# Varying a minibinder against a DUF3703 domain-containing protein

Our target was a DUF3703 domain-containing protein from Bacteroidota.

Target sequence: MKFYTTLPKALSPNYKSELLKYKTEFDLGNLKSAWNHLEAAHILGQQYSYAHTFVHWKMLKFGFKIKSGKEIMGQIPRLIFGGAKSFVGKVPTGNPGGANVPPLKPFPINRNLQDIFAKAGVSKP

Starting binder sequence: QFSEARIDAILRFIREFGAELVSHAANNPDEADDGMSDAEFDEYLRNMRREIDEFLDQLRDFLRSQ

Predicted starting complex, target first:
Amino acid sequence: MKFYTTLPKALSPNYKSELLKYKTEFDLGNLKSAWNHLEAAHILGQQYSYAHTFVHWKMLKFGFKIKSGKEIMGQIPRLIFGGAKSFVGKVPTGNPGGANVPPLKPFPINRNLQDIFAKAGVSKP
Amino acid sequence: QFSEARIDAILRFIREFGAELVSHAANNPDEADDGMSDAEFDEYLRNMRREIDEFLDQLRDFLRSQ
């Protein structure tokens, strides 16, 4: 059985905070803001297979809640390949995770997230 | 349009990742809320399994409608 990477404790407060903000904004009906928090959680967790897979599970659930066939269909292959890709460290750096972007395209990581990685003392993806 | 065999294959893959998430949570209780009793944590895991199963049913219905 292959070992999977867990989220470092130094990142856990920021990762959990983005997920909580997602739920809060979604419950308020602020769908764009809610989605941005899922994207931030995806970037924070993308090096760690369980955290990465969990965010894609949330993105699939979001697709059902907003009735987006595009997001639902895009998240299925991301779930199937995301855990294995995260384990081998081949997830594209800074990819926000949504079906609205190419799944293998790297993206710049914004200053706020860069500062979080630096303060936590962990490698950026 | 997906055949039943293709739908079953997709759901099997997604269920496997759901099961990995539950197993990870069970082996890393400090990633859940601090302060859970053993009974509360067992209920947390049961709820996670239930949510995954319910979600897979919704996904099956969606795939059949495509």

Every structure and every change in binding described here was predicted by computer, and none was measured in a lab.

## Step 1: F62->N

We began in the binder's second helix, where F62 lay against the target's F64, G69, I72 and M73. With asparagine there, the modelled interaction got weaker, and the starting design remained the running best. The variant could not be placed reliably on the target, so we could only infer that this particular design relied on the ring's nonpolar contacts.

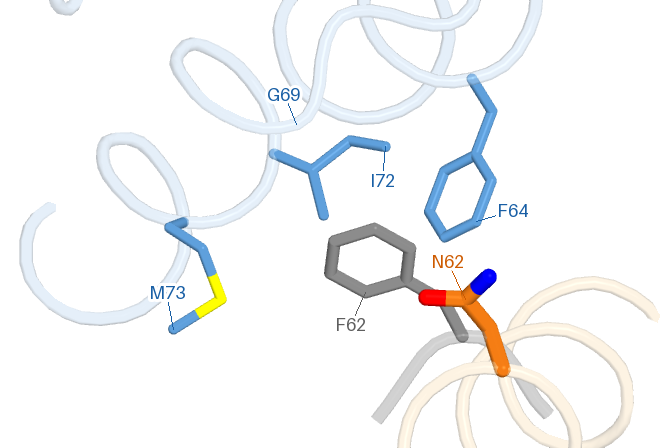
Binder F62->N, laid onto the earlier pose, with the old side chain gray, the new one orange and target F64, G69, I72 and M73 blue. Throughout, dashed lines are the polar contacts of just the one model drawn; the text goes by what most predictions agree on, which may be fewer bonds.

## Step 2: D30->E

In the binder's loop, D30 formed a salt bridge with target K9. Lengthening it to glutamate was predicted to be neutral, and we kept D30. E30 lost the bridge and only grazed target K16, which suggested that this charge pair contributed little.

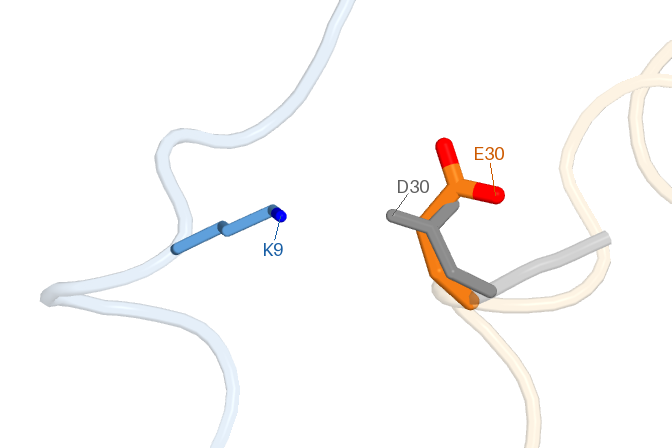
Binder D30->E beside target K9.

## Step 3: F17->E

Next, glutamate replaced F17, a ring in the binder's first helix that rested on target T53, L79, I80 and G83. Predicted affinity increased, and this became the running best.

E17 lay against target G83 and K85, hydrogen bonding to the backbone of A84, K85 and S86 and to the S86 side chain. Binder E16 also gained contact with target K85, and binder E20 with target Y50. A carboxylate suits a loop's exposed backbone amides, but the benefit may have come simply from taking a bulky ring away from that loop.

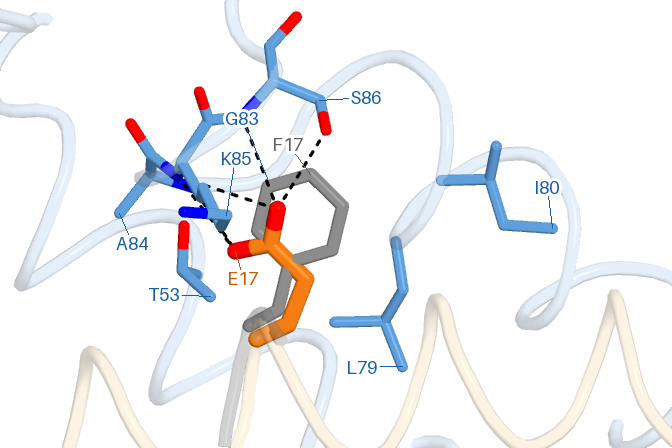
Binder F17->E with target T53, L79, I80 and the loop from G83 to S86.

## Step 4: E20->P

One turn along, binder E20 hydrogen bonded to target Y50 and leaned on both Y50 and K85. Proline in its place was predicted to be deleterious, so E20 stayed. P20 hardly reached Y50, and binder F55 lost contact with target L60 and F64. Proline cannot make glutamate's hydrogen bond and tends to distort a helix, and either effect could have been responsible.

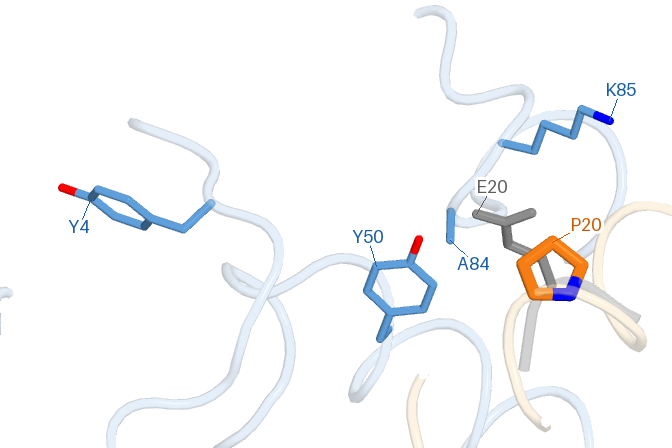
Binder E20->P among target Y4, Y50, A84 and K85.

## Step 5: F55->W

What about a larger ring in the second helix? Binder F55 sat among target W57, L60, K61 and F64. Tryptophan left predicted affinity about the same and was not kept. W55 touched the same residues apart from L60, while binder E16 gained a salt bridge to target K85 and binder E20 stopped resting on target Y50. Extra aromatic surface apparently bought nothing.

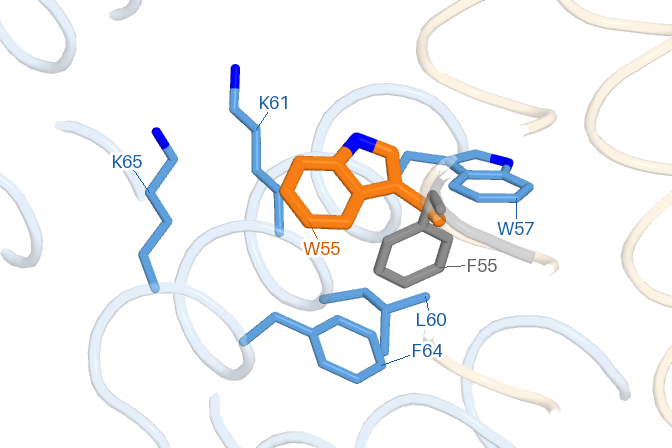
Binder F55->W with target W57, L60, K61, F64 and K65.

## Step 6: F13->A

Back in the first helix, binder F13 only brushed target I80 in the running best. When it was trimmed to alanine, the modelled interaction got stronger, and we carried A13 forward with E17.

Both A13 and its binder neighbor I14 now settled against I80, although binder E17 lost its bond to the target's S86 side chain and binder E20 its packing against target Y50. The small, helix-friendly alanine probably let the helix fit more closely over this nonpolar spot.

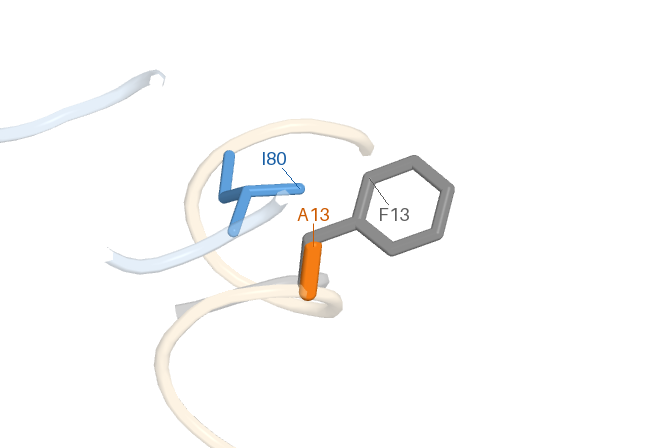
Binder F13->A next to target I80.

## Step 7: F2->I

Near the binder's N-terminus, the loop residue F2 rested on target M73. Swapping it for isoleucine was predicted to make little difference, and the running best stood. I2 had no lasting contact with the target, so the ring's contact was probably dispensable.

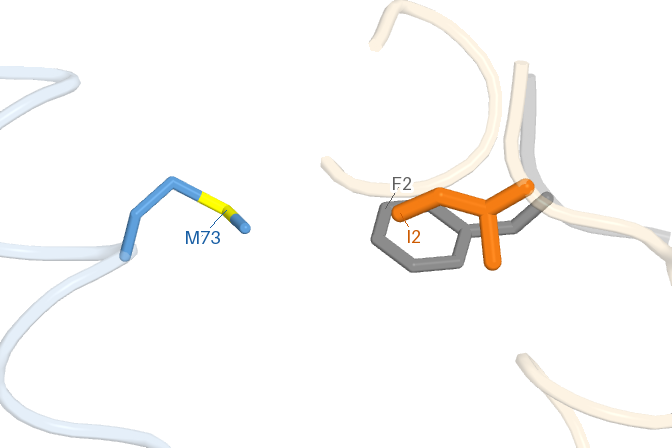
Binder F2->I near target M73.

## Step 8: F55->L

We returned to binder F55, still against target W57, L60, K61 and F64, this time with leucine. The mutation was predicted to be beneficial, and L55 joined A13 and E17 in the running best.

Leucine retained the contacts with W57, K61 and F64. Around it, binder E51 gained a salt bridge to target K58, and binder L56 reached target W57. Farther off, target T6 traded binder H24 for binder E31. Since tryptophan had offered no gain, a plausible reading was that a smaller hydrophobic side chain let its neighbors come closer.

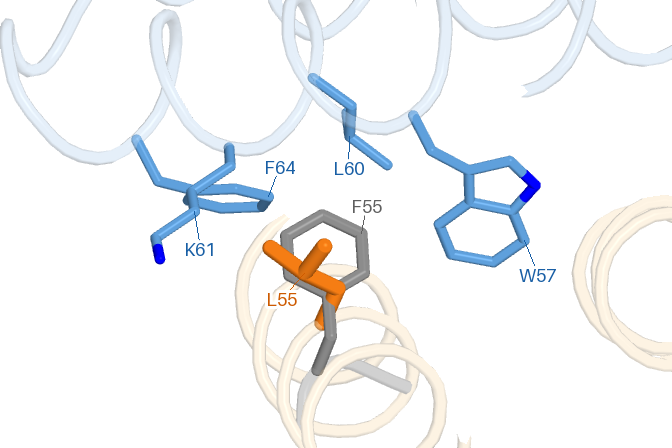
Binder F55->L amid target W57, L60, K61 and F64.

## Step 9: L59->Q

A turn farther along the second helix, polar glutamine replaced binder L59, which touched target F64 and I76. Predicted affinity held roughly steady, and we retained leucine. Q59 reached both residues, binder L63 picked up target M73 and I76, and binder I14 lost target L79. Glutamine's methylene groups may have supplied enough of the packing.

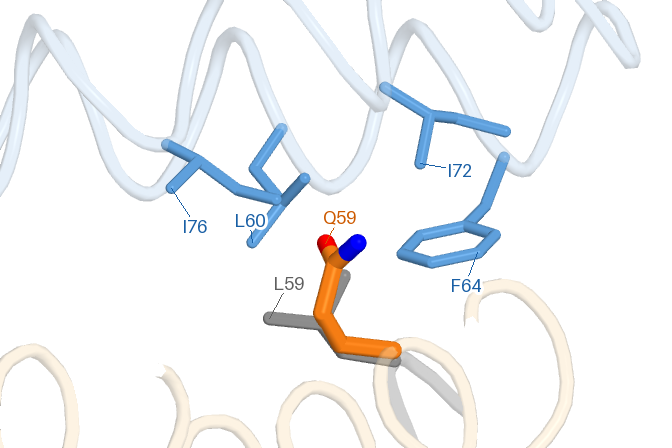
Binder L59->Q with target L60, F64, I72 and I76.

## Step 10: G18->N

Binder G18, in the first helix, made only glancing contact with target W57. With asparagine at this position, predicted affinity decreased, and glycine stayed.

N18 still only skimmed W57, but the binder shifted on the target. Binder I14 lost target I76, and binder E20 lost its hydrogen bond to target Y50. Binder E17 gave up the target's S86 backbone and gained contact with I80, a bond to the G83 backbone and a salt bridge with K85. There was probably too little room for asparagine in the earlier pose.

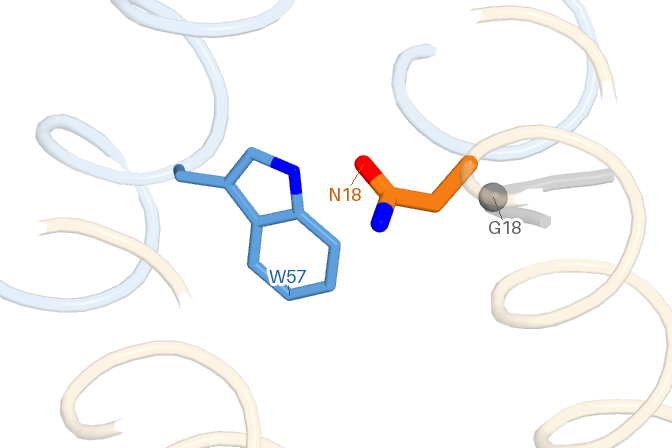
Binder G18->N beside target W57, with the old binder laid onto the new pose.

## Step 11: E31->Q

In the binder's loop, E31 touched target T6 and made a backbone hydrogen bond to target K16. Removing its charge with glutamine was predicted to be neutral, so the running best was unchanged. Q31 preserved both interactions, and binder H24 gained packing and a hydrogen bond with T6. The charge seemed unimportant, as one might expect for a bond involving backbone.

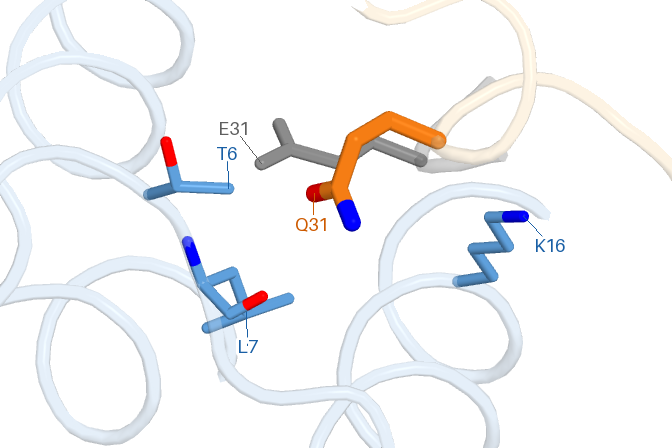
Binder E31->Q with target T6, L7 and K16.

## Step 12: Q58->L

Here leucine replaced Q58, which lay against target F64 from the binder's second helix. The modelled interaction was about as strong as before, and we stayed with glutamine. L58 met the same ring and found no other partner, which may be why a more hydrophobic residue added nothing.

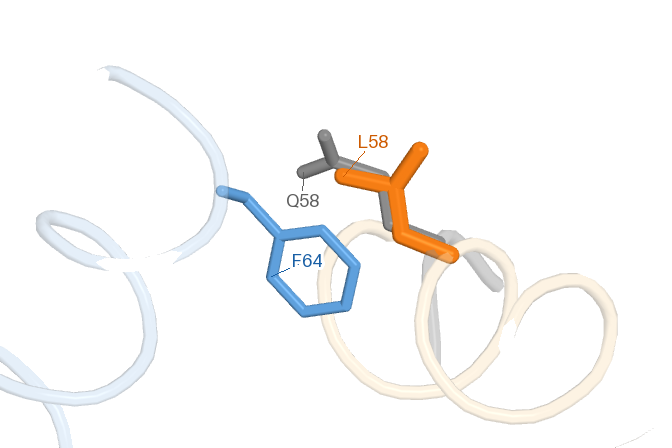
Binder Q58->L alongside target F64.

## Step 13: F62->M

Binder F62 still covered target F64, G69, I72 and M73 when it was changed to methionine. Predicted affinity scarcely moved, and the mutation was set aside. M62 held on to only I72 and M73, while binder L63 gained target M73 and binder I14 lost target L79. This running best apparently did not need the ring's full reach.

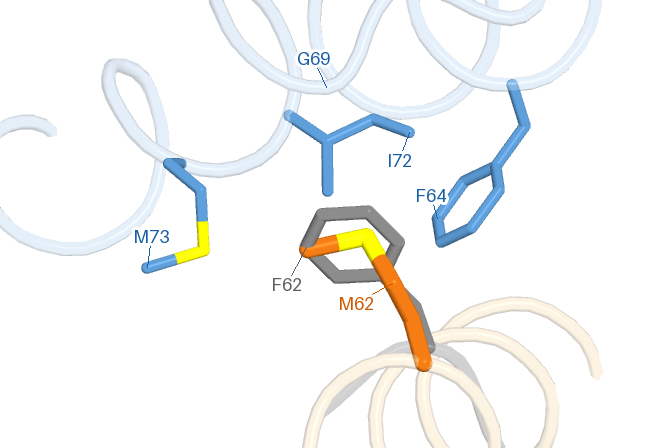
Binder F62->M among target F64, G69, I72 and M73.

## Step 14: E17->G

Glycine then removed the side chain of binder E17, which lay on target G83 and K85 and hydrogen bonded along A84, K85 and S86. The predicted effect was neutral, and E17 remained in the running best.

G17 made no persistent contact. Binder E20 also lost its bond to target Y50, and binder E31 its contact with target T6. This put step 3 in perspective: losing phenylalanine probably mattered more than gaining hydrogen bonds, although the two mutations were made in different backgrounds.

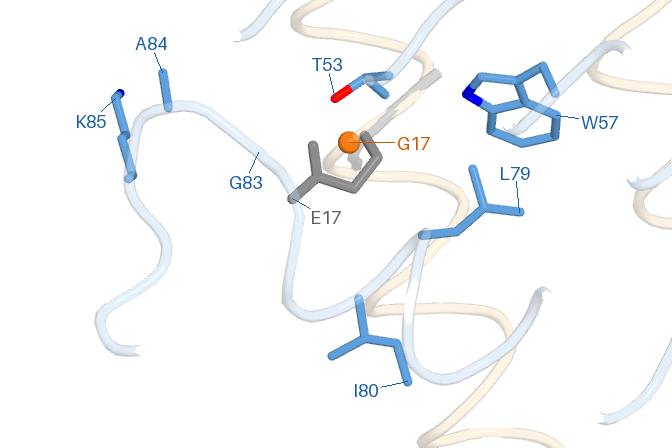
Binder E17->G with target T53, W57, L79, I80, G83, A84 and K85.

## Step 15: F62->S

Now a small polar residue, serine, took the place of binder F62 over target F64, G69, I72 and M73. The modelled interaction stayed much the same, and we kept phenylalanine. S62 merely brushed F64. Binder L63 gained target M73, while binder I14 and E31 lost target L79 and T6, respectively.

Why was serine tolerated when asparagine had not been? Perhaps the mutations adopted since step 1 had reduced the binder's dependence on this patch, but the contacts did not settle that.

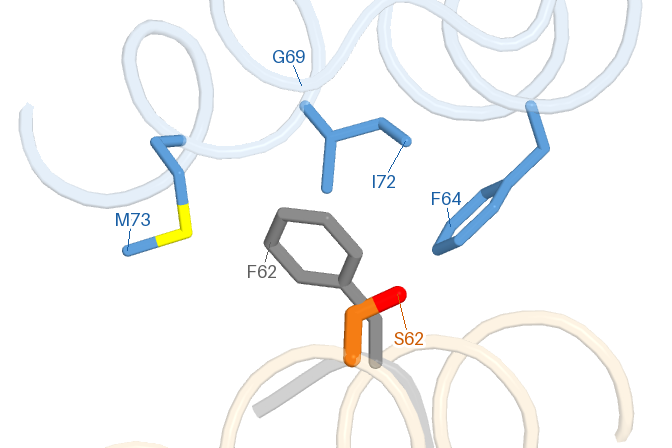
Binder F62->S facing target F64, G69, I72 and M73.

## Step 16: E31->D

Binder E31, with its contact to target T6 and backbone bond to target K16, was shortened to aspartate. This was predicted to be neither beneficial nor deleterious, and it was not adopted. D31 kept the bond but lost T6. Taken with glutamine, it suggested that the exact side chain mattered little.

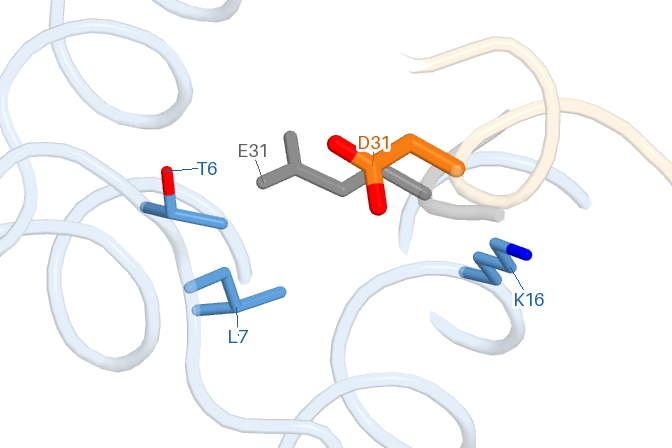
Binder E31->D near target T6, L7 and K16.

## Step 17: I52->V

In the second helix, binder I52 leaned on target W57. Valine, one carbon smaller, left predicted affinity essentially unchanged, and isoleucine stayed. V52 still reached W57, which was probably sufficient. Elsewhere, binder L55 gained target L60, while binder I14, E17 and L21 lost their respective contacts with target I76, the S86 backbone and Y50.

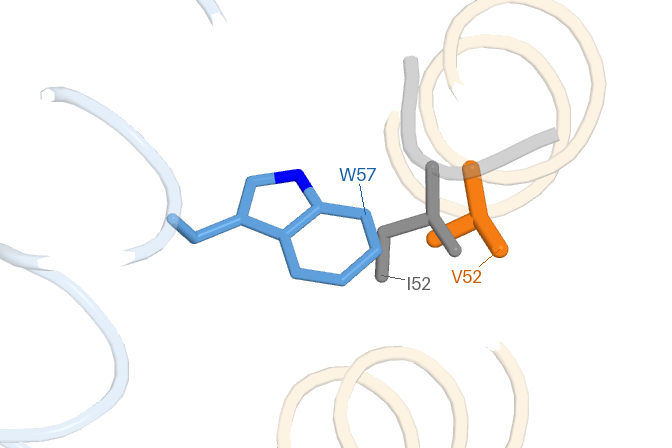
Binder I52->V beside target W57.

## Step 18: Y44->F

Binder Y44, also in the second helix, had no consistent contact with the target. Removing its hydroxyl to give phenylalanine was predicted to be neutral, and the running best stood. F44 made no stable contact either, so the interface presumably had little use for that hydroxyl.

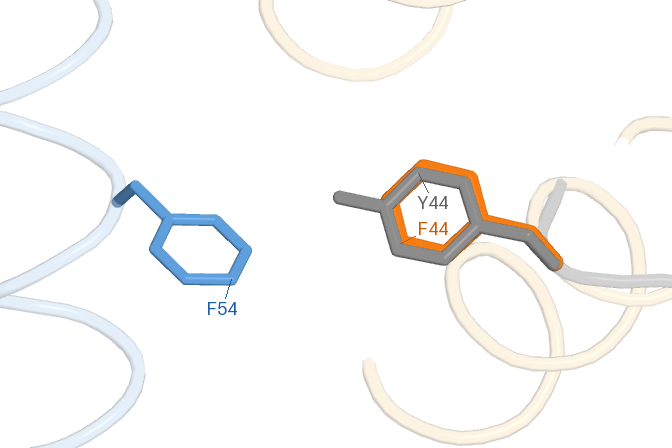
Binder Y44->F shown with target F54.

## Step 19: Q1->G

At the binder's very tip, glycine replaced Q1, a loop residue with no regular partner on the target. The modelled interaction was neither stronger nor weaker, and we kept Q1. G1 likewise found no partner, consistent with a position outside the interface.

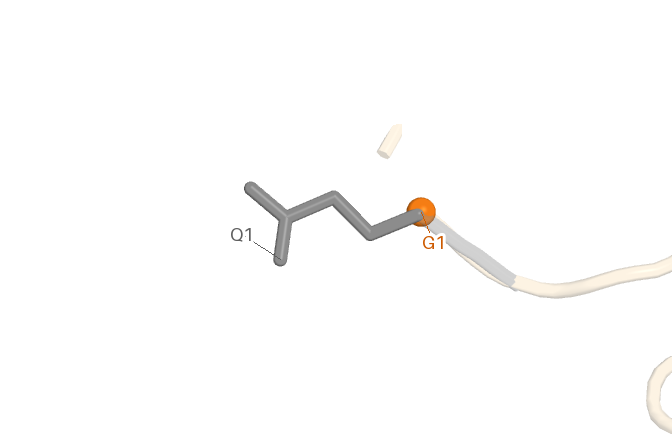
Binder Q1->G, with no target residue close enough to be drawn.

## F13->A + F17->E + F55->L

The best design overall carried F13->A + F17->E + F55->L. Its modelled interaction was far stronger than that of the starting design, and its interface was predicted with confidence.

Final binder sequence: QFSEARIDAILRAIREEGAELVSHAANNPDEADDGMSDAEFDEYLRNMRREIDELLDQLRDFLRSQ

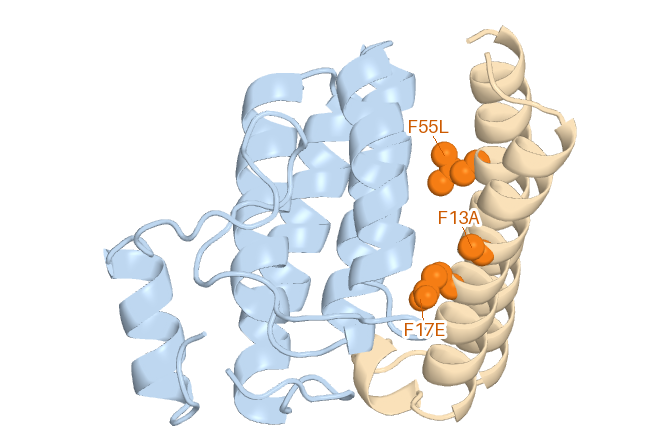
The whole final complex, with the target pale blue, the binder pale orange and the side chains of binder A13, E17 and L55 as orange spheres.

So what did this target want? The predictions favored compact hydrophobic side chains against its helices. Binder A13, I14 and L21 together covered target Y50, T53, F54, W57, I76, L79 and I80, while binder I52, L55, L56 and L59 gathered around target W57 and F64. Of these, I14, L21 and L56 were never varied, so their roles rested on modelled contacts alone. Binder F62 extended the patch to target I72 and M73, though methionine and serine were tolerated there in the improved design.

Around that core, the favored design placed binder E17 by the target's loop from G83 to S86, binder E20 by target Y50, and binder E51 by target K58 and K61. Not every polar contact appeared necessary, since glycine served about as well at binder position 17, as did conservative mutations at 30 and 31.

Above all, the predictions favored fit over bulk in the binder: alanine at 13, glutamate or glycine at 17, and leucine at 55, each in place of phenylalanine. They argued against proline at 20, against asparagine at 62 in the starting design, and against replacing G18 with asparagine opposite the target's W57.